Target, a putative phage repressor from Nonomuraea: MTMRVRVEGDSMRPALVPGDWLLVRRGATVHPGDLVVARLPDDPDRLIVKRAQWHGADGWWLESDNQRASGRRDSWDFGPVQDIVGRVVLRYWPLLRRAPGKR

Starting antibody Fv: VH: QVQLVESGGGVVRPGRSLRLSCAASGFTFSSHSMNWVRQAPGKGLEWVAYISSRGNIKYYRDSVKGRFTISRDDSKNTLYLQMNSLRTEDTAVYYCARTPYFVIDSSGNRKTGSVWGLGTTVTVSS VL: DIVMTQSPLSLSVTPGEPASISCRSSQSLQQSPEHNLLDWYLQKPGHSPQLLIYHSSNRASGVPDRFSGSGSGTEYTLKISRVEAEDVGVYYCMQTFKFPITFGQGTKLEIK

The predicted pose of the binder on its target:
Amino acid sequence: MTMRVRVEGDSMRPALVPGDWLLVRRGATVHPGDLVVARLPDDPDRLIVKRAQWHGADGWWLESDNQRASGRRDSWDFGPVQDIVGRVVLRYWPLLRRAPGKR
Amino acid sequence: QVQLVESGGGVVRPGRSLRLSCAASGFTFSSHSMNWVRQAPGKGLEWVAYISSRGNIKYYRDSVKGRFTISRDDSKNTLYLQMNSLRTEDTAVYYCARTPYFVIDSSGNRKTGSVWGLGTTVTVSS
Amino acid sequence: DIVMTQSPLSLSVTPGEPASISCRSSQSLQQSPEHNLLDWYLQKPGHSPQLLIYHSSNRASGVPDRFSGSGSGTEYTLKISRVEAEDVGVYYCMQTFKFPITFGQGTKLEIK
């Protein structure tokens, strides 16, 4: 199953900027370096987009690409996350921007 | 300052119950998963139980499944271990521990490390 | 369950001399080239455990640079370049790769 997510905020610059639209594969296998959508631990109705770093027994360590962003929230603030919604497979809008960089 | 303080230990006979508490301060307790780890006298460390930050995922070592229950009350910044049907082999110092690696100190600086309490002693004897 | 095996279980060292402790896991703890999910703890006499090394080779904050860790996969080593009196205690390796979390048996370090 897939879902669509619009990027808000600057925490994933330069790979993702506000207004980017993402295609997310729900339940997909996640590997280190993937962009993921997760539920915020203390507000699970709120979704966040982060980069998965490593997975231990207690979940994925997630980091913002832009550590200088105001209001940045990632595993440095709340630790590993077990509730991964899905893996970002494509930034499909806008069409003329550079692709998000895992490679 | 980041701190964990255990309480509720004591001496009890086999088959009885105890409830351990772990009071947390100096960090956002609700955002962190927590563990209980025990150490029998003169023995090594033994992981006992885990609870996720949301409280919806729990794991137990096999020897305590069905007898011990880990829980948390985020409004009180407190971790619990309910221990039922205690056995002599449960005799140990019990530590609560936050998931290791990353600590935010009282000044807001990121540090790498672990947070363990001082432990509370449980003795189960006839 | 992942079995963690330490050697030696006891170590007696002259102050100023090096020490080395090994830890072997029954399966790989390697998540990526940078992430080997093996930690080292020191428990000083009368104290709770304290983190020394995380993910095989990274020193925790405040840990002296005479402590170093290495290894990947199933074999890991903690080294102390020059042992000091304050280093006495029991050293544990621990894996965080999967539940149940497991520790090595511990290595007691003493000063000669």
């Amino acid at each position: 199953m897939t879902m669509r997510v619009r990027v808000e905020g600057d925490s994933m610059r330069p790979a993702l900027v506000p207004g980017d639209w993402l295609l997310v594969r729900r339940g997909a296998t996640v590997h280190p370096g993937d962009l993921v959508v997760a539920r915020l631990p203390d507000d699970p109705d709120r979704l966040i987009v982060k980069r998965a770093q490593w997975h231990g027994a207690d979940g994925w360590w997630l980091e913002s690409d832009n550590q200088r962003a105001s209001g940045r929230r990632d595993s440095w603030d709340f630790g590993p996350v077990q509730d991964i919604v899905g893996r970002v497979v494509l930034r499909y809008w806008p069409l003329l921007r550079r692709a998000p960089g895992k490679r | 300052q980041v701190q964990l303080v255990e309480s509720g230990g004591g001496v009890v006979r086999p088959g009885r119950s105890l409830r351990l508490s772990c009071a947390a301060s100096g960090f956002t307790f609700s955002s962190h998963s927590m563990n209980w780890v025990r150490q029998a006298p003169g023995k090594g460390l033994e992981w006992v139980a885990y609870i996720s930050s949301r409280g919806n995922i729990k794991y137990y070592r096999d020897s305590v499944k069905g007898r011990f229950t880990i829980s948390r009350d985020d409004s009180k910044n407190t971790l619990y271990l309910q221990m039922n049907s205690l056995r002599t082999e449960d005799t140990a110092v019990y530590y609560c521990a936050r998931t290791p690696y990353f600590v935010i100190d009282s000044s807001g600086n990121r540090k790498t490390g672990s947070v363990w309490g001082l432990g509370t002693t449980v003795t189960v004897s006839s | 369950d992942i079995v963690m095996t330490q050697s030696p279980l006891s170590l007696s060292v002259t102050p100023g001399e090096p020490a080395s402790i090994s830890c072997r896991s029954s399966q790989s703890l390697q998540q990526s080239p940078e992430h080997n999910l093996l930690d080292w703890y020191l428990q000083k006499p009368g104290h709770s455990p304290q983190l020394l090394i995380y993910h095989s080779s990274n020193r925790a904050s405040g840990v002296p640079d005479r402590f170093s860790g290495s290894g990947s996969g199933t074999e890991y080593t903690l080294k102390i370049s020059r042992v000091e009196a304050e280093d006495v205690g029991v050293y544990y390796c621990m894996q965080t790769f999967k539940f149940p979390i497991t520790f090595g048996q511990g290595t007691k370090l003493e000063i000669k």

The site combines target strand residues W54, H55 and W61, a loop carrying A57 and D58, a short helix from S75 to F78, and the loop running on to D83, with R39, P41 and P44 alongside. Binder residues are marked HC (heavy chain) or LC (light chain) and numbered sequentially along each chain. All structures and shifts in binding here come from computation, not experiment.

Q: Evaluate LC Q31N: better binder, worse binder, or equivalent?

A: Equivalent, by prediction. In CDR-L1, both amides rest against target W54 and H55 and hydrogen-bond to the H55 backbone, so the shorter one apparently reaches far enough. The parent sequence, our best so far, stays.

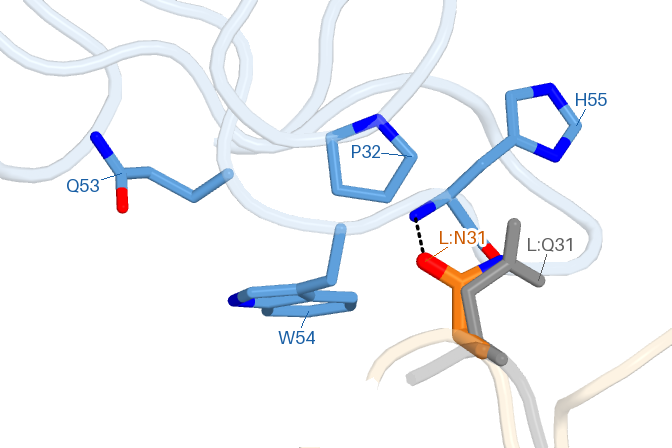
LC Q31N near target W54 and H55, with the old side chain gray, the new one orange and target residues blue. The close-ups each come from a single predicted structure, whose polar contacts are dashed; some don't hold up in repeat predictions, and the text doesn't count them.

Q: Could you say whether HC S31K + HC Y101V + HC R110L is favourable for binding?

A: No, it is predicted to be unfavourable. In the parent sequence, these residues lie against target F78, W54 and W76 respectively, and HC R110 also hydrogen-bonds to target Q67. The candidate cannot be placed reliably, so its contacts offer no explanation, and it is dropped.

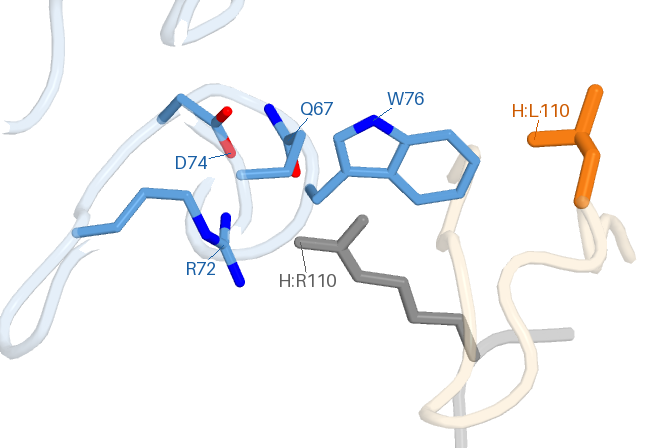
HC R110L laid onto the parent's pose, near target Q67, R72 and W76.

Q: Compared with the parent sequence, does the LC K98I version have improved binding?

A: No, predicted binding is on a par. Lysine and isoleucine alike only graze target A57 from CDR-L3, which may be why charge matters little here. Some added heavy-chain packing brings no clear benefit, and the lysine stays.

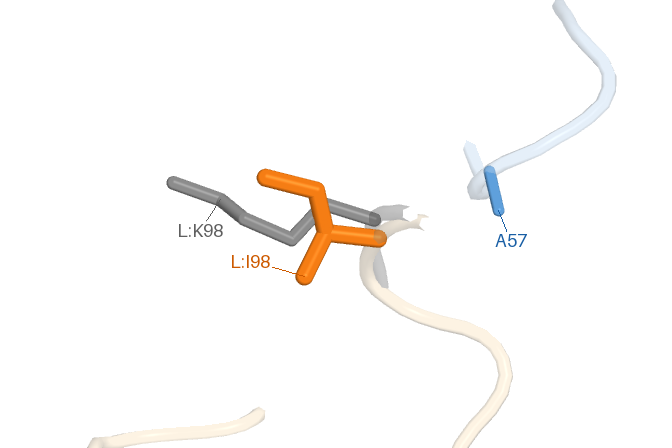
LC K98I beside target A57.

Q: Does HC T99R + LC P33D improve binding?

A: No, it is computed to be roughly neutral. HC 99, in CDR-H3, trades contact with target P80 for a salt bridge to target D58, while LC 33 has no lasting contact in either form. The new charge pair may only repay what is lost. Neither change is kept.

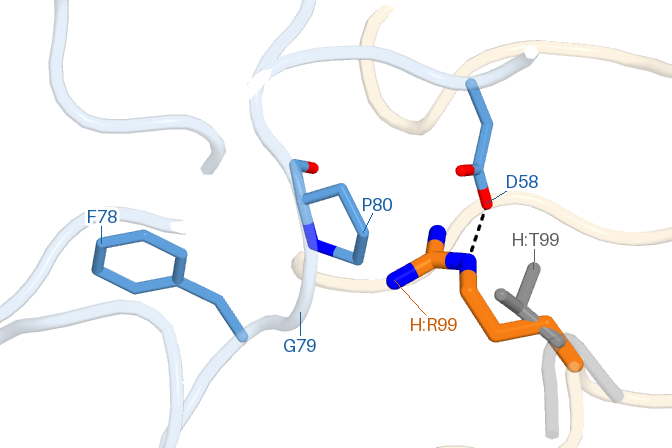
HC T99R near target D58 and P80.

Q: How would you characterise the effect of HC T99K + HC R110F + LC L37S?

A: Very unfavourable: predicted binding suffers greatly. The candidate replaces side chains that meet target P80, Q67, W76 and W54. With no trustworthy model of the new complex, we cannot assign blame, and all three changes are discarded.

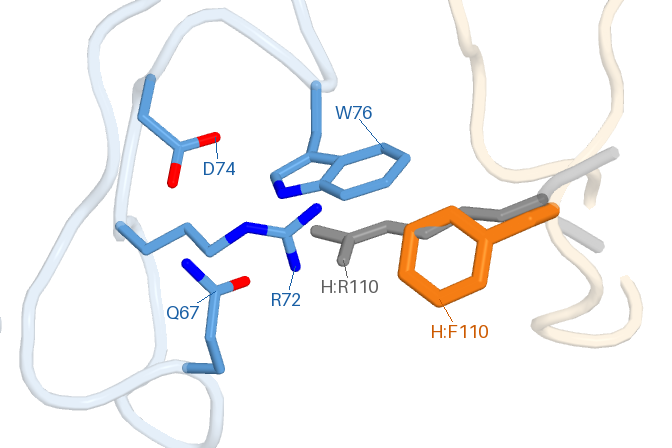
HC R110F near target Q67, R72 and W76.

Q: Would HC H32Y + HC S53I + HC R110D be a step backward?

A: Yes, modelled binding worsens sharply. HC H32 only skims target D77 to G79, and HC S53 skims target P41, so larger residues might crowd the interface. Aspartate at HC 110 also removes the long side chain lying on target W76. These remain guesses, since the candidate's placement is uncertain. The parent sequence stands.

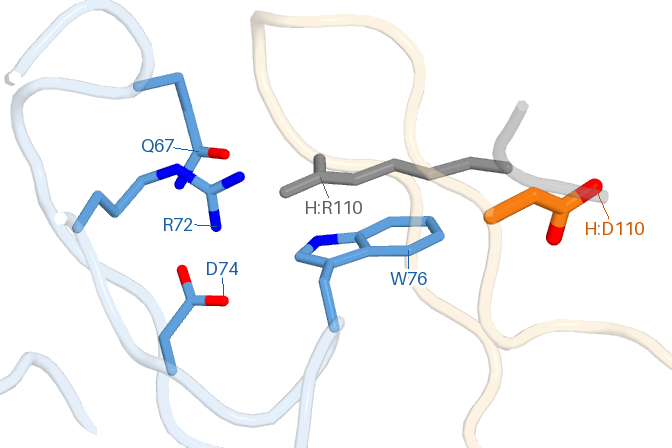
HC R110D laid onto the parent's pose, near target R72, D74 and W76.

Q: Evaluate HC S52Y: better, worse, or equivalent?

A: A better binder, as predicted for this single change. The small CDR-H2 serine hardly reaches target Q82. Tyrosine lies along target V81, Q82 and D83 and hydrogen-bonds to the Q82 backbone, so its ring probably fills unused space against this loop. This candidate becomes the parent sequence.

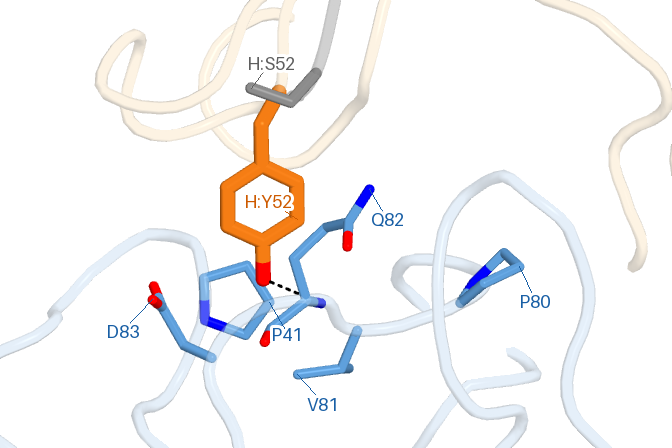
HC S52Y beside target V81, Q82 and D83.

Q: May I ask whether HC Y50M is a favourable change?

A: No, the prediction is unfavourable. Methionine at this CDR-H2 position still touches target D58 but lacks the hydroxyl for tyrosine's hydrogen bond to target Q82. That loss plausibly explains the decline, and the tyrosine stays.

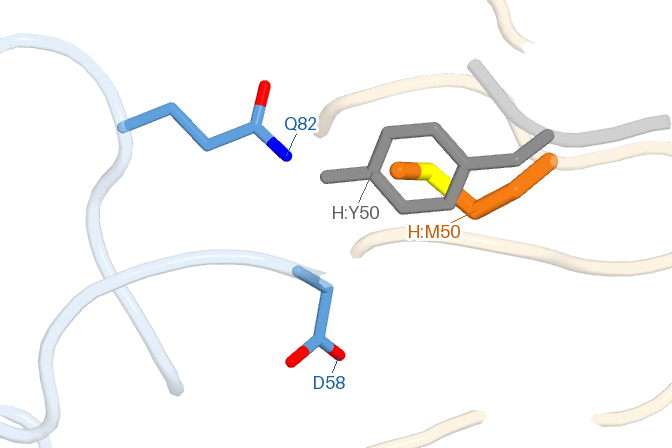
HC Y50M near target D58 and Q82.

Q: Does the LC H35F version bind better than the parent sequence?

A: No, the two are expected to be level. Either ring sits against target W54 from CDR-L1, suggesting that a flat surface matters more here than polarity. Histidine is retained.

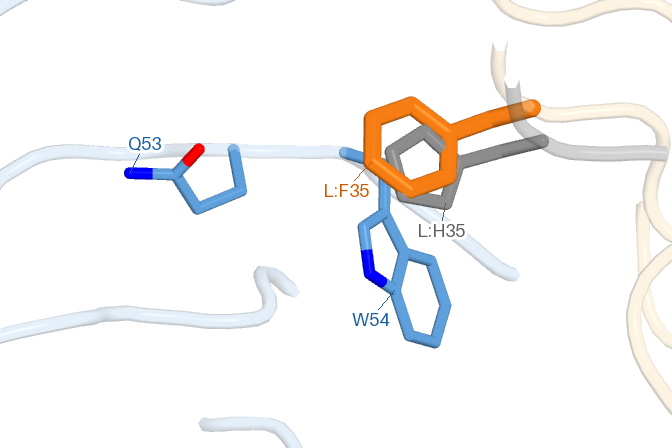
LC H35F beside target Q53 and W54.

Q: Does HC T99N + HC Y101R improve binding?

A: Yes, in the prediction. In the current parent sequence, HC Y101 has no stable contact. Arginine lies against target F78 and G79 and hydrogen-bonds to the backbone of D77 and F78, where a helix end typically offers free carbonyls to a positive group. HC 99 goes from brushing target D58 to hydrogen-bonding with it. The credit cannot be divided, and both CDR-H3 changes are carried forward.

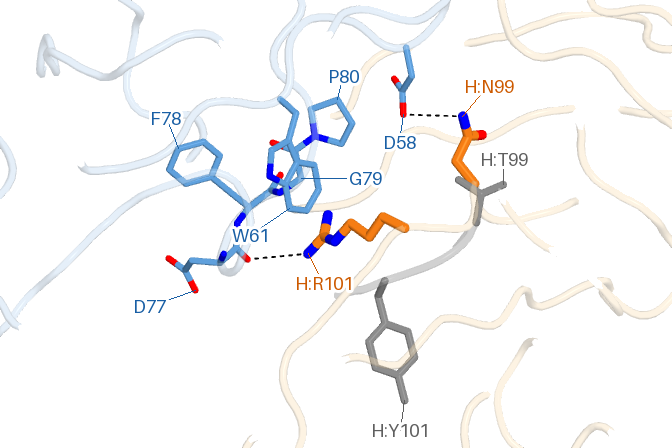
HC T99N + HC Y101R near target D58, D77, F78 and G79.

Q: What is the effect of HC S33P + HC Y50F on binding?

A: Unfavourable: computed binding suffers badly. Both changes remove hydroxyls, costing HC S33 its hydrogen bond to target D58, and HC Y50 its bonds to target D58 and Q82. Proline now touches target P80 and phenylalanine still covers D58, but nonpolar contact seems a poor substitute beside a carboxylate. The pair is rejected.

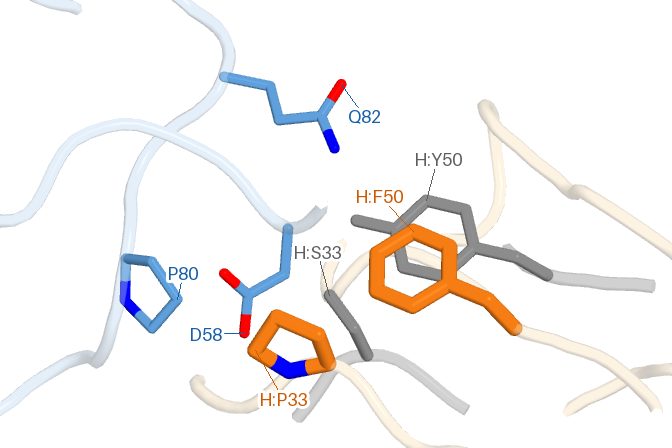
HC S33P + HC Y50F near target D58, P80 and Q82.

Q: Would HC N56Y + HC I57S set this binder back?

A: Yes, binding is predicted to worsen. In CDR-H2, HC 56 swaps a hydrogen bond to target D83 for packing, while HC 57 makes the opposite trade at target Q82. Hydrogen bonds from HC S33 and HC Y50 to target D58 also disappear, so part of the cost may be indirect. Neither change is kept.

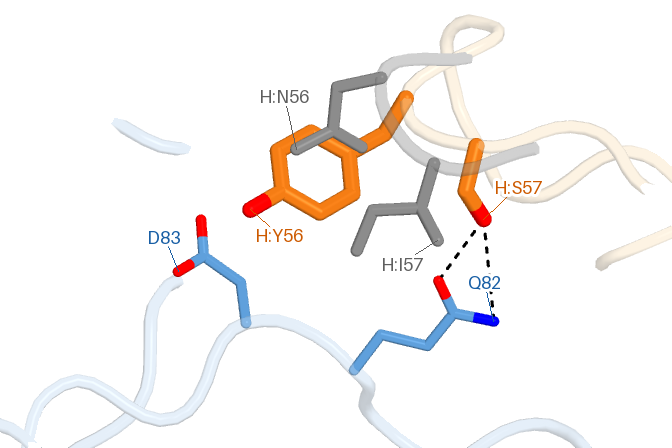
HC N56Y + HC I57S beside target Q82 and D83.

Q: Evaluate HC N99T + LC F97L + LC I101K: better, worse, or equivalent?

A: Better, by computation. In CDR-L3, LC I101 scarcely meets target A57, whereas lysine forms a salt bridge with target D58. LC 97 keeps its main-chain hydrogen bond to target A57, which needs no particular side chain. HC 99 returns to threonine and rests against D58, which loses its hydrogen bonds from HC 33, 50 and 99. The salt bridge may outweigh those losses, though no candidate isolates it. All three changes enter the parent sequence.

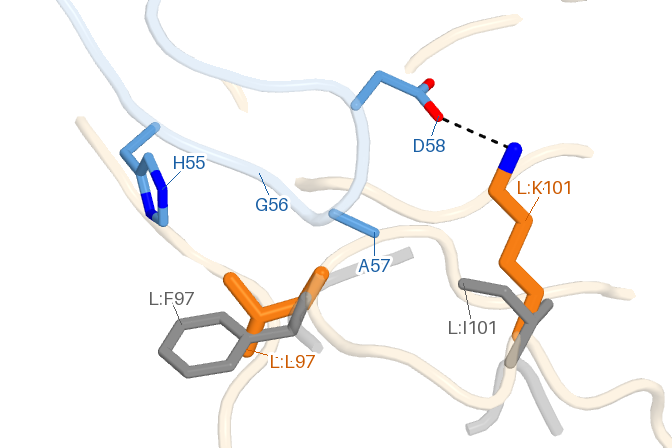
LC F97L + LC I101K near target A57 and D58.

Q: Could you tell me whether HC R101T + HC R110Y is favourable?

A: No, it is predicted to be strongly unfavourable. Threonine at HC 101 only skirts target S75 to G79 and gives up arginine's backbone hydrogen bonds, presumably because it is too short. HC 110 still meets target W76 as tyrosine, but HC I104 no longer does, so both changes may contribute. The arginines stay.

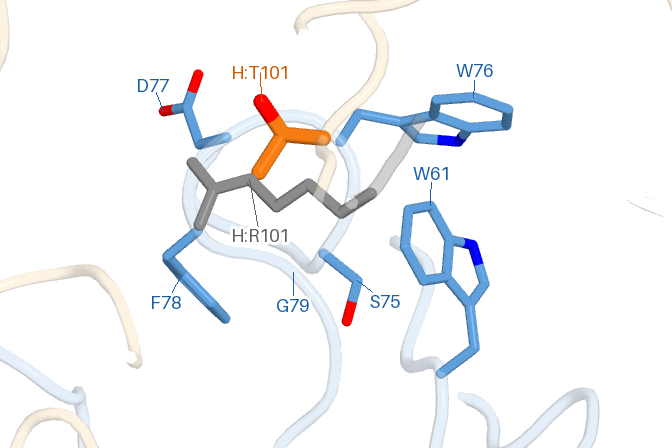
HC R101T beside target S75 through G79.

Q: Against the parent sequence, has binding improved with HC R54L + HC T99K + HC F102V?

A: No, modelled binding has declined steeply. Leucine at HC 54 keeps contact with target P41 and P44 and avoids the like charge of target R39, but forfeits a salt bridge to target D83. Valine at HC 102 touches target W76 but loses W61. Lysine at HC 99 gains a salt bridge to target D58, apparently too little to compensate. The candidate is dropped.

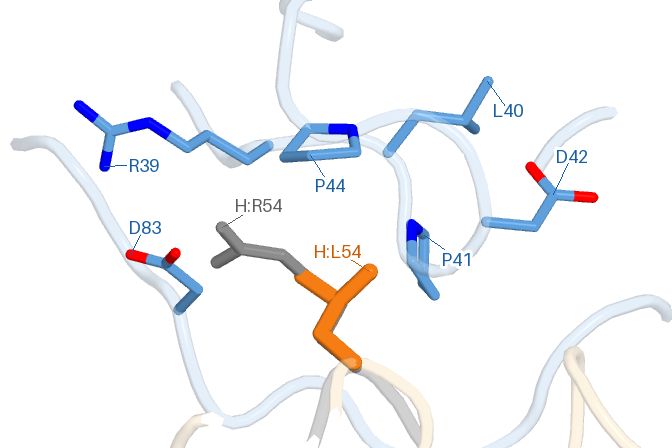
HC R54L near target R39, P41, P44 and D83.

Q: Does HC Y52N + HC R110T improve binding?

A: No, it is expected to make binding much worse. Asparagine at HC 52 just grazes target Q82, losing tyrosine's backbone hydrogen bond and its contact along target V81 to D83. HC 110 still touches target W76 as threonine. The missing ring is the likelier cause, given its earlier benefit alone, and the parent sequence stays.

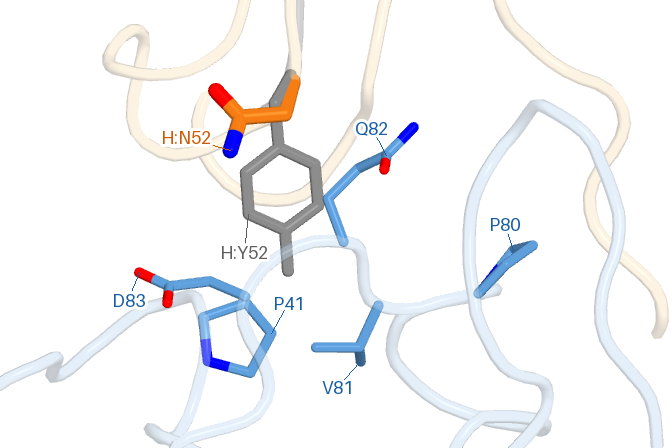
HC Y52N beside target V81, Q82 and D83.

The best candidate overall differs from the start by HC S52Y + HC Y101R + LC F97L + LC I101K. It is predicted to bind far better, with a confidently modelled interface.

Its sequence: VH: QVQLVESGGGVVRPGRSLRLSCAASGFTFSSHSMNWVRQAPGKGLEWVAYIYSRGNIKYYRDSVKGRFTISRDDSKNTLYLQMNSLRTEDTAVYYCARTPRFVIDSSGNRKTGSVWGLGTTVTVSS VL: DIVMTQSPLSLSVTPGEPASISCRSSQSLQQSPEHNLLDWYLQKPGHSPQLLIYHSSNRASGVPDRFSGSGSGTEYTLKISRVEAEDVGVYYCMQTLKFPKTFGQGTKLEIK

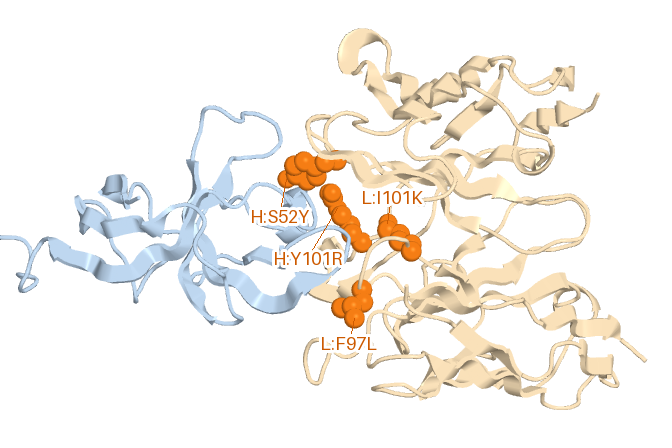
The final complex, with the target pale blue, the binder pale orange and side chains that differ from the start as orange spheres.

What, then, does this target want? Along its V81 to D83 loop, the predictions favour tyrosine at HC 52 and a hydrogen-bonding tyrosine at HC 50, each supported by a single change. Combined changes point to a long, positive hydrogen-bond donor at HC 101 for the target's D77 and F78 backbone, lysine at LC 101 for target D58, and HC R54 and HC N56 for target D83. The target's tryptophans are covered by rings and other sizeable side chains: HC F102 spans W61 and W76, while LC H35, LC L37 and LC H55 surround W54.

The predictions tolerate the substitutions tried at LC 31, 35 and 98, and show no clear reward for a positive charge at HC 99. They disfavour shrinking HC 52, 101 or 102 and stripping polar partners from target D58, Q82 and D83, though most of that evidence comes from grouped changes. Keeping HC R110 is also prudent: it is never changed alone, but every candidate without it is predicted to bind worse.